The binder covers a surface of a GNAT family acetyltransferase from Bacillota that combines the edges of several strands with neighbouring helices and loops. It is a 94-residue minibinder that meets this target through its third and fourth helices and a long C-terminal tail. All structures and effects here are computed rather than measured, with each outcome drawn from comparing the scores of predicted interfaces.

Target sequence: MEVCVKLSAENIFTTHKLKDQEIYLCLIQTTEEQPEKEWLPAYHFHICLLDGRKIGECNLRVGHNDKTYLGGNIGYQIDENFRGHHYAAKACKLLFVLAREHELGYLIITCEPNNIASLRTCERLGGTLLEIADIPEISDMYQVGKRKVNIYRFVL

Starting binder sequence: GEEDLAGRSFEEIVALLTEAIRRRDAERFVRLLPGLRSLSVERVRAILAEAFDRPQRDENVVDRRIQKAAFDFLVSVLGRDGNLPLDFNFNVDD

A model of the two together, with the target as the first chain:
Amino acid sequence: MEVCVKLSAENIFTTHKLKDQEIYLCLIQTTEEQPEKEWLPAYHFHICLLDGRKIGECNLRVGHNDKTYLGGNIGYQIDENFRGHHYAAKACKLLFVLAREHELGYLIITCEPNNIASLRTCERLGGTLLEIADIPEISDMYQVGKRKVNIYRFVL
Amino acid sequence: GEEDLAGRSFEEIVALLTEAIRRRDAERFVRLLPGLRSLSVERVRAILAEAFDRPQRDENVVDRRIQKAAFDFLVSVLGRDGNLPLDFNFNVDD
Repeated sequence: MEVCVKLSAENIFTTHKLKDQEIYLCLIQTTEEQPEKEWLPAYHFHICLLDGRKIGECNLRVGHNDKTYLGGNIGYQIDENFRGHHYAAKACKLLFVLAREHELGYLIITCEPNNIASLRTCERLGGTLLEIADIPEISDMYQVGKRKVNIYRFVL
Repeated sequence: GEEDLAGRSFEEIVALLTEAIRRRDAERFVRLLPGLRSLSVERVRAILAEAFDRPQRDENVVDRRIQKAAFDFLVSVLGRDGNLPLDFNFNVDD
């Protein structure tokens, strides 16, 4: 039996303090689990500079299953004009705080072997490379041309 | 969209997308995507999977800009039916 954390009014942790000296995470939406689809509950954020400008997006899927093993617990995108400042790593560190509050124990982040920027982000965050896995044809990842992923684990 | 793909066969659509992928022509790929909006989600998924698979069978490296465009498009198609994001994350932080 897989343990899933529901994101309801009763168990949503405050996200007001997800901030460092350069950025903060602005909660846009939470999504509920859908066990029949193996979708875990998730937080979705904008990444913002302290002056309020949006510079990207990130998310945290709360739980562990085969989908988060291949696709990761954390996703991020940094808008093109704001790249090169390690903002993805900074956002991930803030998401680690939230993940610890949920007592997740560990997180997965994945990236294709040719995504050098994300590989550097995972290394900067101190991830352990577990394997390079083939993506099965039934995965949505396959449908956008992904064929292999590095699977990084982060012990919280 | 700039091109009407709704009346074309699976093979014709795949061939157009495959050619853009092989040439690493992200602008052409992006211009083709709106023509897929009239198709079912299942058909869009099948078309994209095959279009990406053919260049990679020839060992072509797929341009990350093209993968991102496909990802963004699938998210938009899934959202129109009340569906939520894809079952994976697409990480971009150059």

Problem: What does Phe52Trp/Asp94Gly do to the starting design?

Solution: The score is essentially unchanged, so neither substitution is kept. In helix 3, Trp52 rests on the target's Val144 and Gly145 as phenylalanine does, and adds a hydrogen bond to the backbone of Gln143. At the tail's tip, Gly94 gives up a salt bridge with target Arg83. Gain and loss may cancel, or both may matter little.

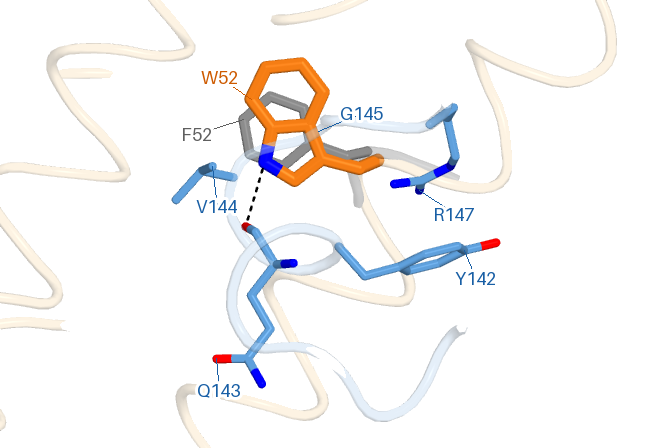
Phe52Trp beside target Gln143, Val144 and Gly145, with the old side chain gray, the new one orange and target residues blue. In every panel, a dashed line is a polar contact in that particular model; the description keeps to bonds found in a majority of the models.

Problem: How does Leu48Ala/Ala49Leu in helix 3 fare?

Solution: It is far inferior by the score, and the model cannot place the binder reliably. Originally, Ala49 sits against the target's Gln143, which Leu48 only grazes. Leucine at 49 might crowd the target, or shrinking Leu48 might loosen the binder's own fold; the pair cannot separate these explanations.

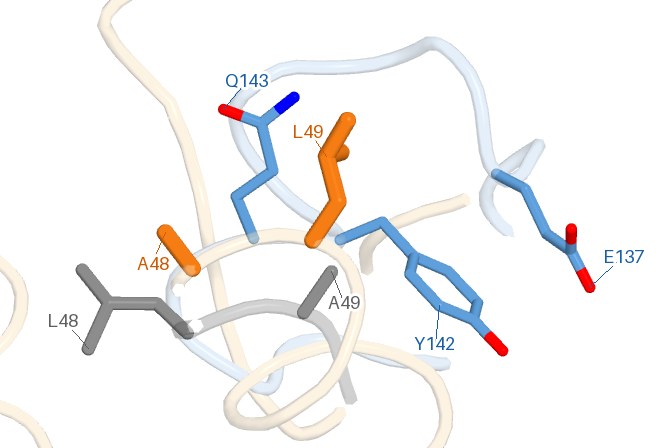
Leu48Ala/Ala49Leu laid onto the earlier design's pose, near target Glu137, Tyr142 and Gln143.

Problem: What follows from Ala70Gln in helix 4?

Solution: This substitution is predicted to destabilize the complex. The binder's Ala70 lies against target Val144, and with glutamine no dependable pose emerges. A longer, polar side chain probably fits poorly where a methyl group meets a hydrophobic neighbour.

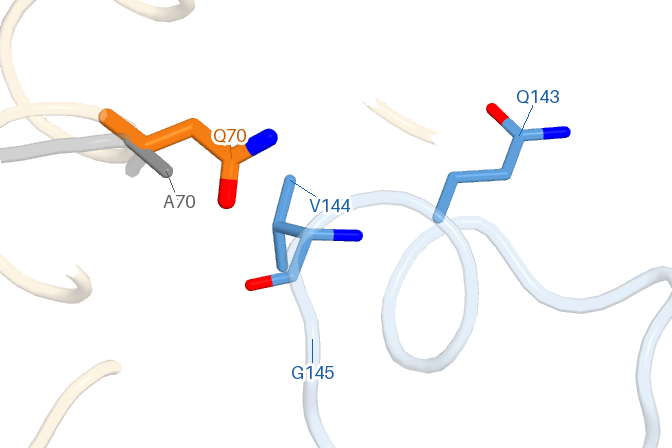
Ala70Gln with target Gln143, Val144 and Gly145.

Problem: What is the effect of Phe88Glu in the tail?

Solution: The variant is inferior by the score, and its placement is uncertain. The binder's Phe88 nestles among the target's Asp140, Met141, Val144 and Lys146. Glutamate removes the ring's broad nonpolar surface and would bring a negative charge near Asp140, and either could be costly.

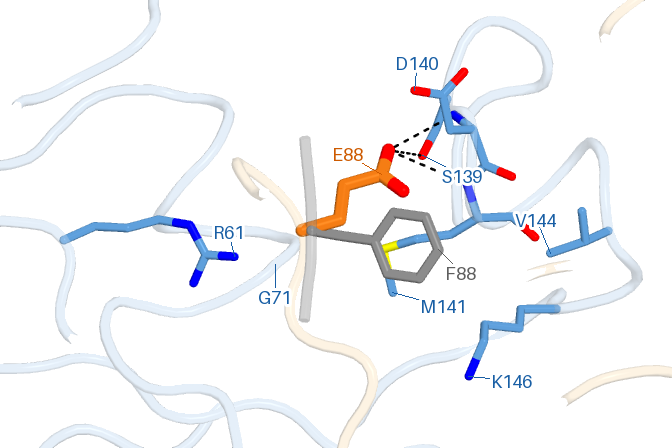
Phe88Glu among target Asp140, Met141, Val144 and Lys146.

Problem: How does the design respond to Gln67Leu in helix 4?

Solution: The prediction is a strongly destabilized complex with no trustworthy pose. The binder's Gln67 hydrogen bonds to the target's Glu112 and to the backbone of Gly145. Leucine's side chain can make neither bond, so it probably leaves these polar groups without a partner.

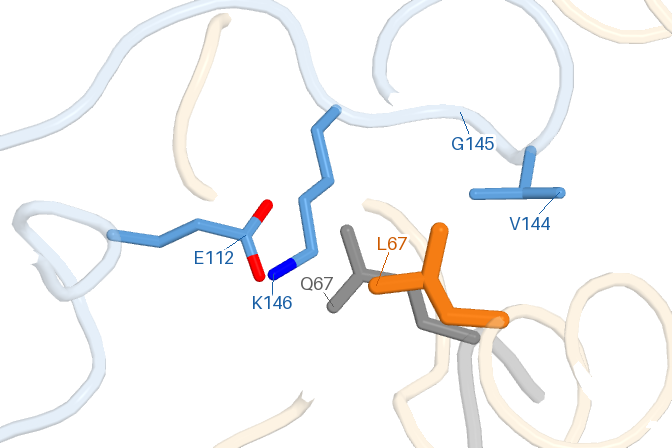
Gln67Leu near target Glu112 and Gly145.

Problem: What happens with Asp93Glu, near the end of the tail?

Solution: By the score, it makes no real difference and is not kept. The binder's Asp93 hydrogen bonds to both the side chain and backbone of target Ser118, whereas the longer glutamate retains only the contact with Ala117. Those bonds therefore seem to contribute little.

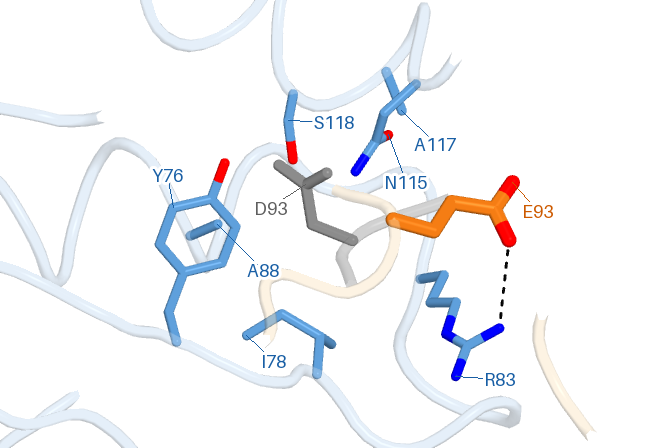
Asp93Glu beside target Ala117 and Ser118.

Problem: What comes of Arg45Phe/Leu86Gln?

Solution: The pair is predicted to destabilize the complex, and the binder's position becomes unclear. In helix 3, Arg45 forms a salt bridge with target Asp140 and a hydrogen bond with Gln143, both impossible for a phenyl ring. Tail residue Leu86 bonds to target Arg61 through its backbone, which glutamine could also do. That makes the lost arginine the likelier cause, though it is not tested alone.

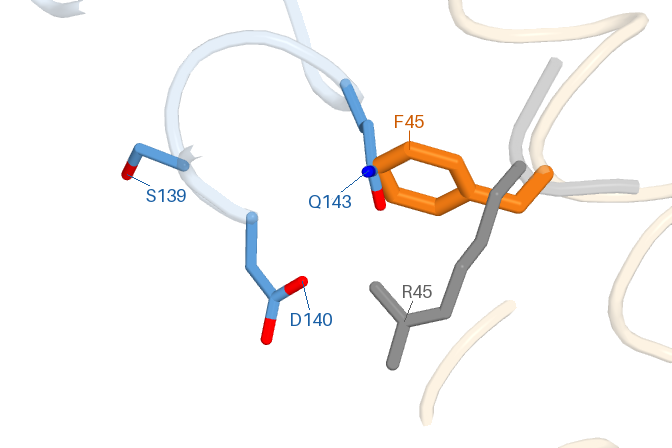
Arg45Phe laid onto the earlier design's pose, near target Asp140 and Gln143.

Problem: Where does Phe52Tyr leave the design?

Solution: It comes out far inferior by the score, with no reliable model of the complex. Bulk alone is an unlikely reason, since the variant carrying tryptophan here holds level. Tyrosine's hydroxyl, at the tip of the ring, may be badly placed where the binder's Phe52 covers target Val144 and Gly145.

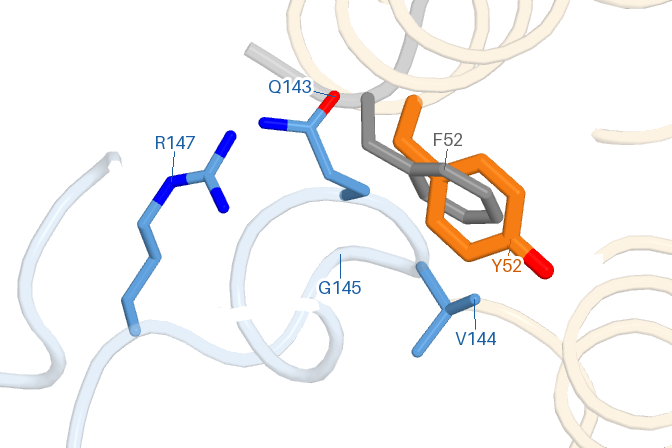
Phe52Tyr against target Val144 and Gly145.

Problem: What does Asn89Ser do in the tail?

Solution: It is predicted to stabilize the complex, and the variant becomes the best design so far. The binder's Asn89 hydrogen bonds to the target's Asn59 and to the backbones of Gly71, Gly72 and Ile74, while Ser89 keeps only the bond to Asn59. These losses do not explain a gain, although a smaller side chain may let the tail settle more easily along the strands.

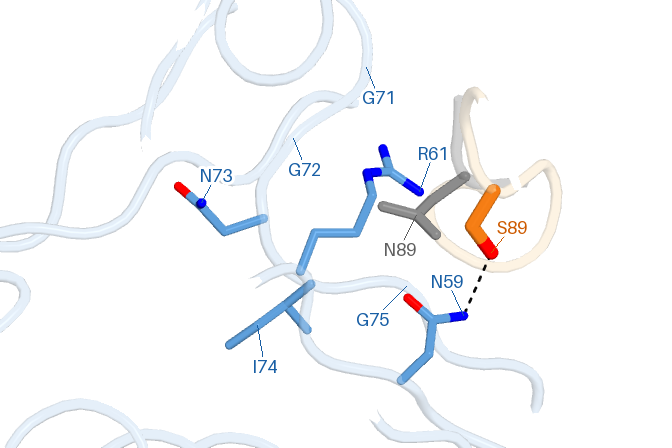
Asn89Ser with target Asn59, Gly71, Gly72 and Ile74.

Problem: With Ser89 in place, how does Phe88Gln compare?

Solution: This variant is inferior by the score and has no well-defined pose. Glutamine is uncharged, yet it fares poorly just as glutamate does. The shared cause is probably the loss of the binder's hydrophobic ring from beside target Met141 and Val144.

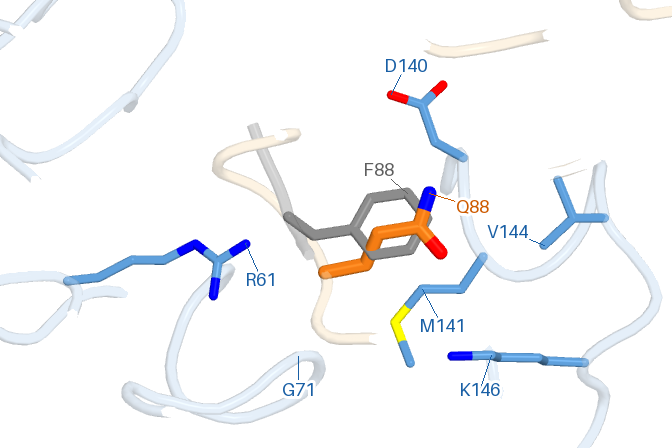
Phe88Gln among target Asp140, Met141, Val144 and Lys146.

Problem: What results from Asn91His/Asp93Ile in the tail?

Solution: A destabilized complex is predicted. In the best design so far, Asn91 lies against target Tyr76, but histidine merely brushes it, and position 93 has only faint contacts before and after. The binder's Phe90 also loses its contact with target Lys146. The bulkier residues may shift the tail, though neither can be blamed individually.

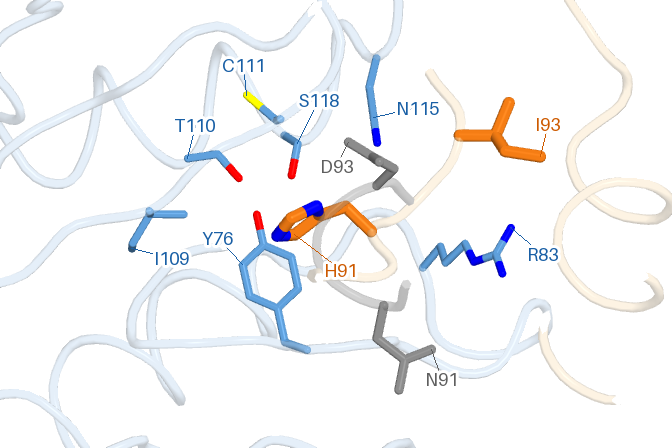
Asn91His/Asp93Ile, with the old binder laid onto the new pose, near target Tyr76, Arg83, Thr110 and Asn115.

Problem: Does Phe71Tyr in helix 4 change anything?

Solution: The variant is superior by the score, so Tyr71 is carried forward. Either ring only skims target Val144, and the one new contact lies elsewhere, a hydrogen bond from binder Ser89 to the backbone of target Gly75. The contacts at 71 itself leave the gain unexplained.

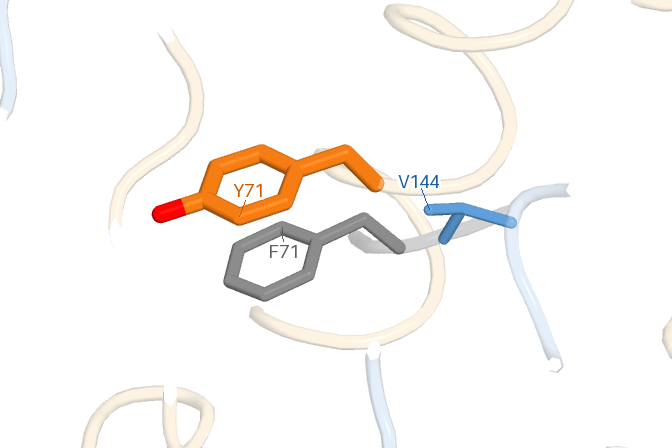
Phe71Tyr near target Val144.

Problem: How does Ala49Val/Arg64Gln perform?

Solution: Together these substitutions are predicted to stabilize the complex, and both are kept. In the best design so far, Ala49 touches target Tyr142, and valine extends that contact to Gln143. In helix 4, Gln64 gives up arginine's salt bridge with target Glu112 and hydrogen bond with Asn114, but also removes a positive charge from beside Lys146. Closer packing, reduced repulsion or both could account for the gain.

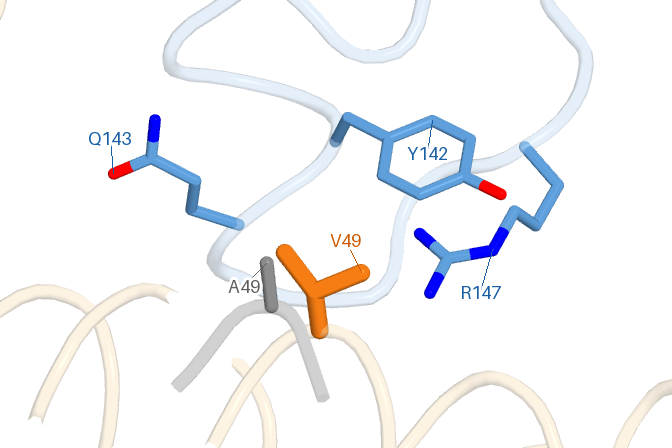
Ala49Val beside target Tyr142, Gln143 and Arg147.

Problem: What is the outcome of Gln67Lys/Leu84Pro?

Solution: The predicted stability of the complex stays about level, and the pair is set aside. The binder's Lys67 preserves the hydrogen bond to the backbone of target Gly145 and forms a salt bridge with Glu112, to which binder Gln64 now also bonds. Tail residue 84 hardly reaches target Trp39 as either leucine or proline. The salt bridge may add little, or the rigid proline may offset it.

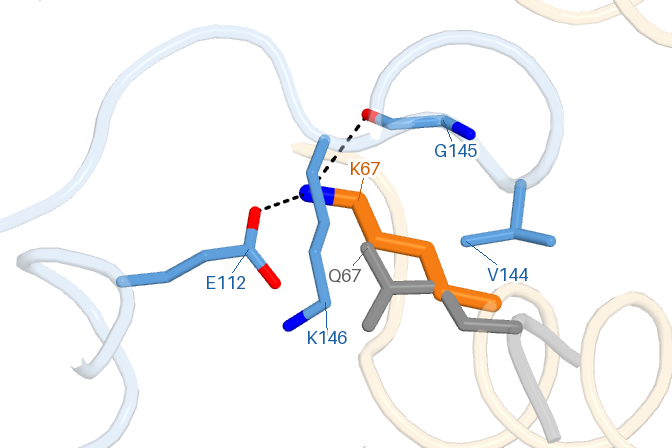
Gln67Lys with target Glu112, Gly145 and Lys146.

Problem: And what of Gln67Lys/Asp93Gly?

Solution: This pair is superior by the score, and both substitutions are kept. The binder's Lys67 and Gln64 engage the target as in the previous variant. Gly93 gives up aspartate's contact with target Tyr76, while neighbouring Asp94 gains hydrogen bonds to the backbones of target Gly84 and His86. Glycine's flexibility may let the tail's tip reach that loop, but neither substitution is tested alone.

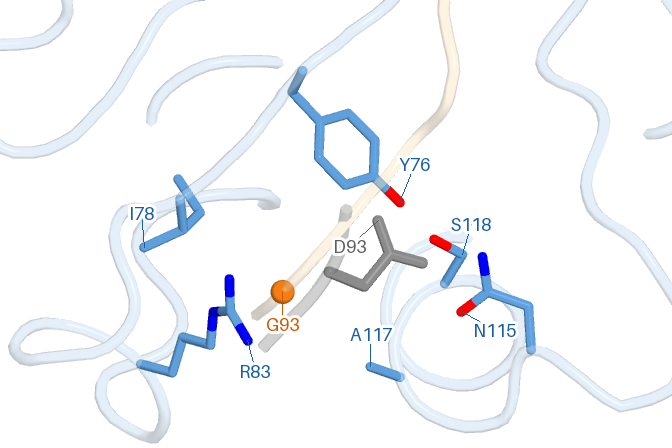
Asp93Gly near target Tyr76, Ile78, Arg83 and Ala117.

The best design overall carries Ala49Val/Arg64Gln/Gln67Lys/Phe71Tyr/Asn89Ser/Asp93Gly. It is far superior to the starting design by the score, and its interface is predicted with confidence.

Final binder sequence: GEEDLAGRSFEEIVALLTEAIRRRDAERFVRLLPGLRSLSVERVRAILVEAFDRPQRDENVVDQRIKKAAYDFLVSVLGRDGNLPLDFSFNVGD

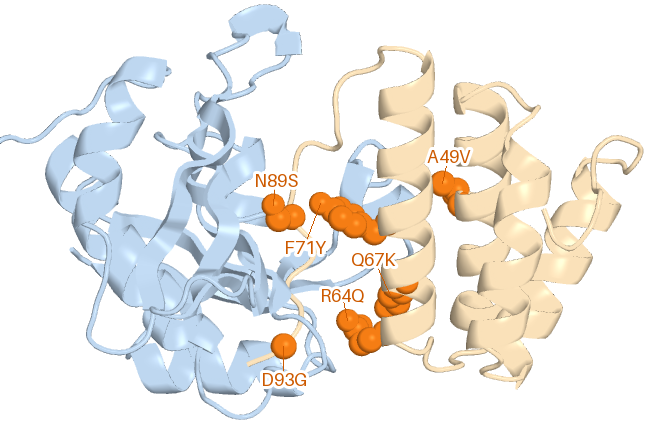
The whole final complex, with the target pale blue, the binder pale orange and side chains that differ from the start as orange spheres.

The predictions favor a binder that surrounds the target's Val144 with nonpolar groups: phenylalanine at binder positions 52 and 88, alanine at 70 and the ring of Tyr71. Tryptophan appears tolerable at 52, but tyrosine there, glutamate or glutamine at 88 and glutamine at 70 are disfavored.

Around this patch, they favor a hydrogen bond donor at binder position 67, glutamine or lysine rather than leucine, facing target Glu112 and Gly145. Arg45 opposite target Asp140 seems worth preserving, and Val49 with Gln64 is preferred, although the evidence for these comes from paired substitutions. Leu48Ala/Ala49Leu is a combination to avoid.

In the binder's tail, the predictions favor compact residues: serine at 89 beside target Asn59, asparagine at 91 against Tyr76 and, in company with Lys67, glycine at 93, rather than the bulkier His91 and Ile93 together. In the final model, this lets the tail lie with its backbone bonded to the target's strand at Tyr76 and Ile78, and its tip against Gly84 and His86.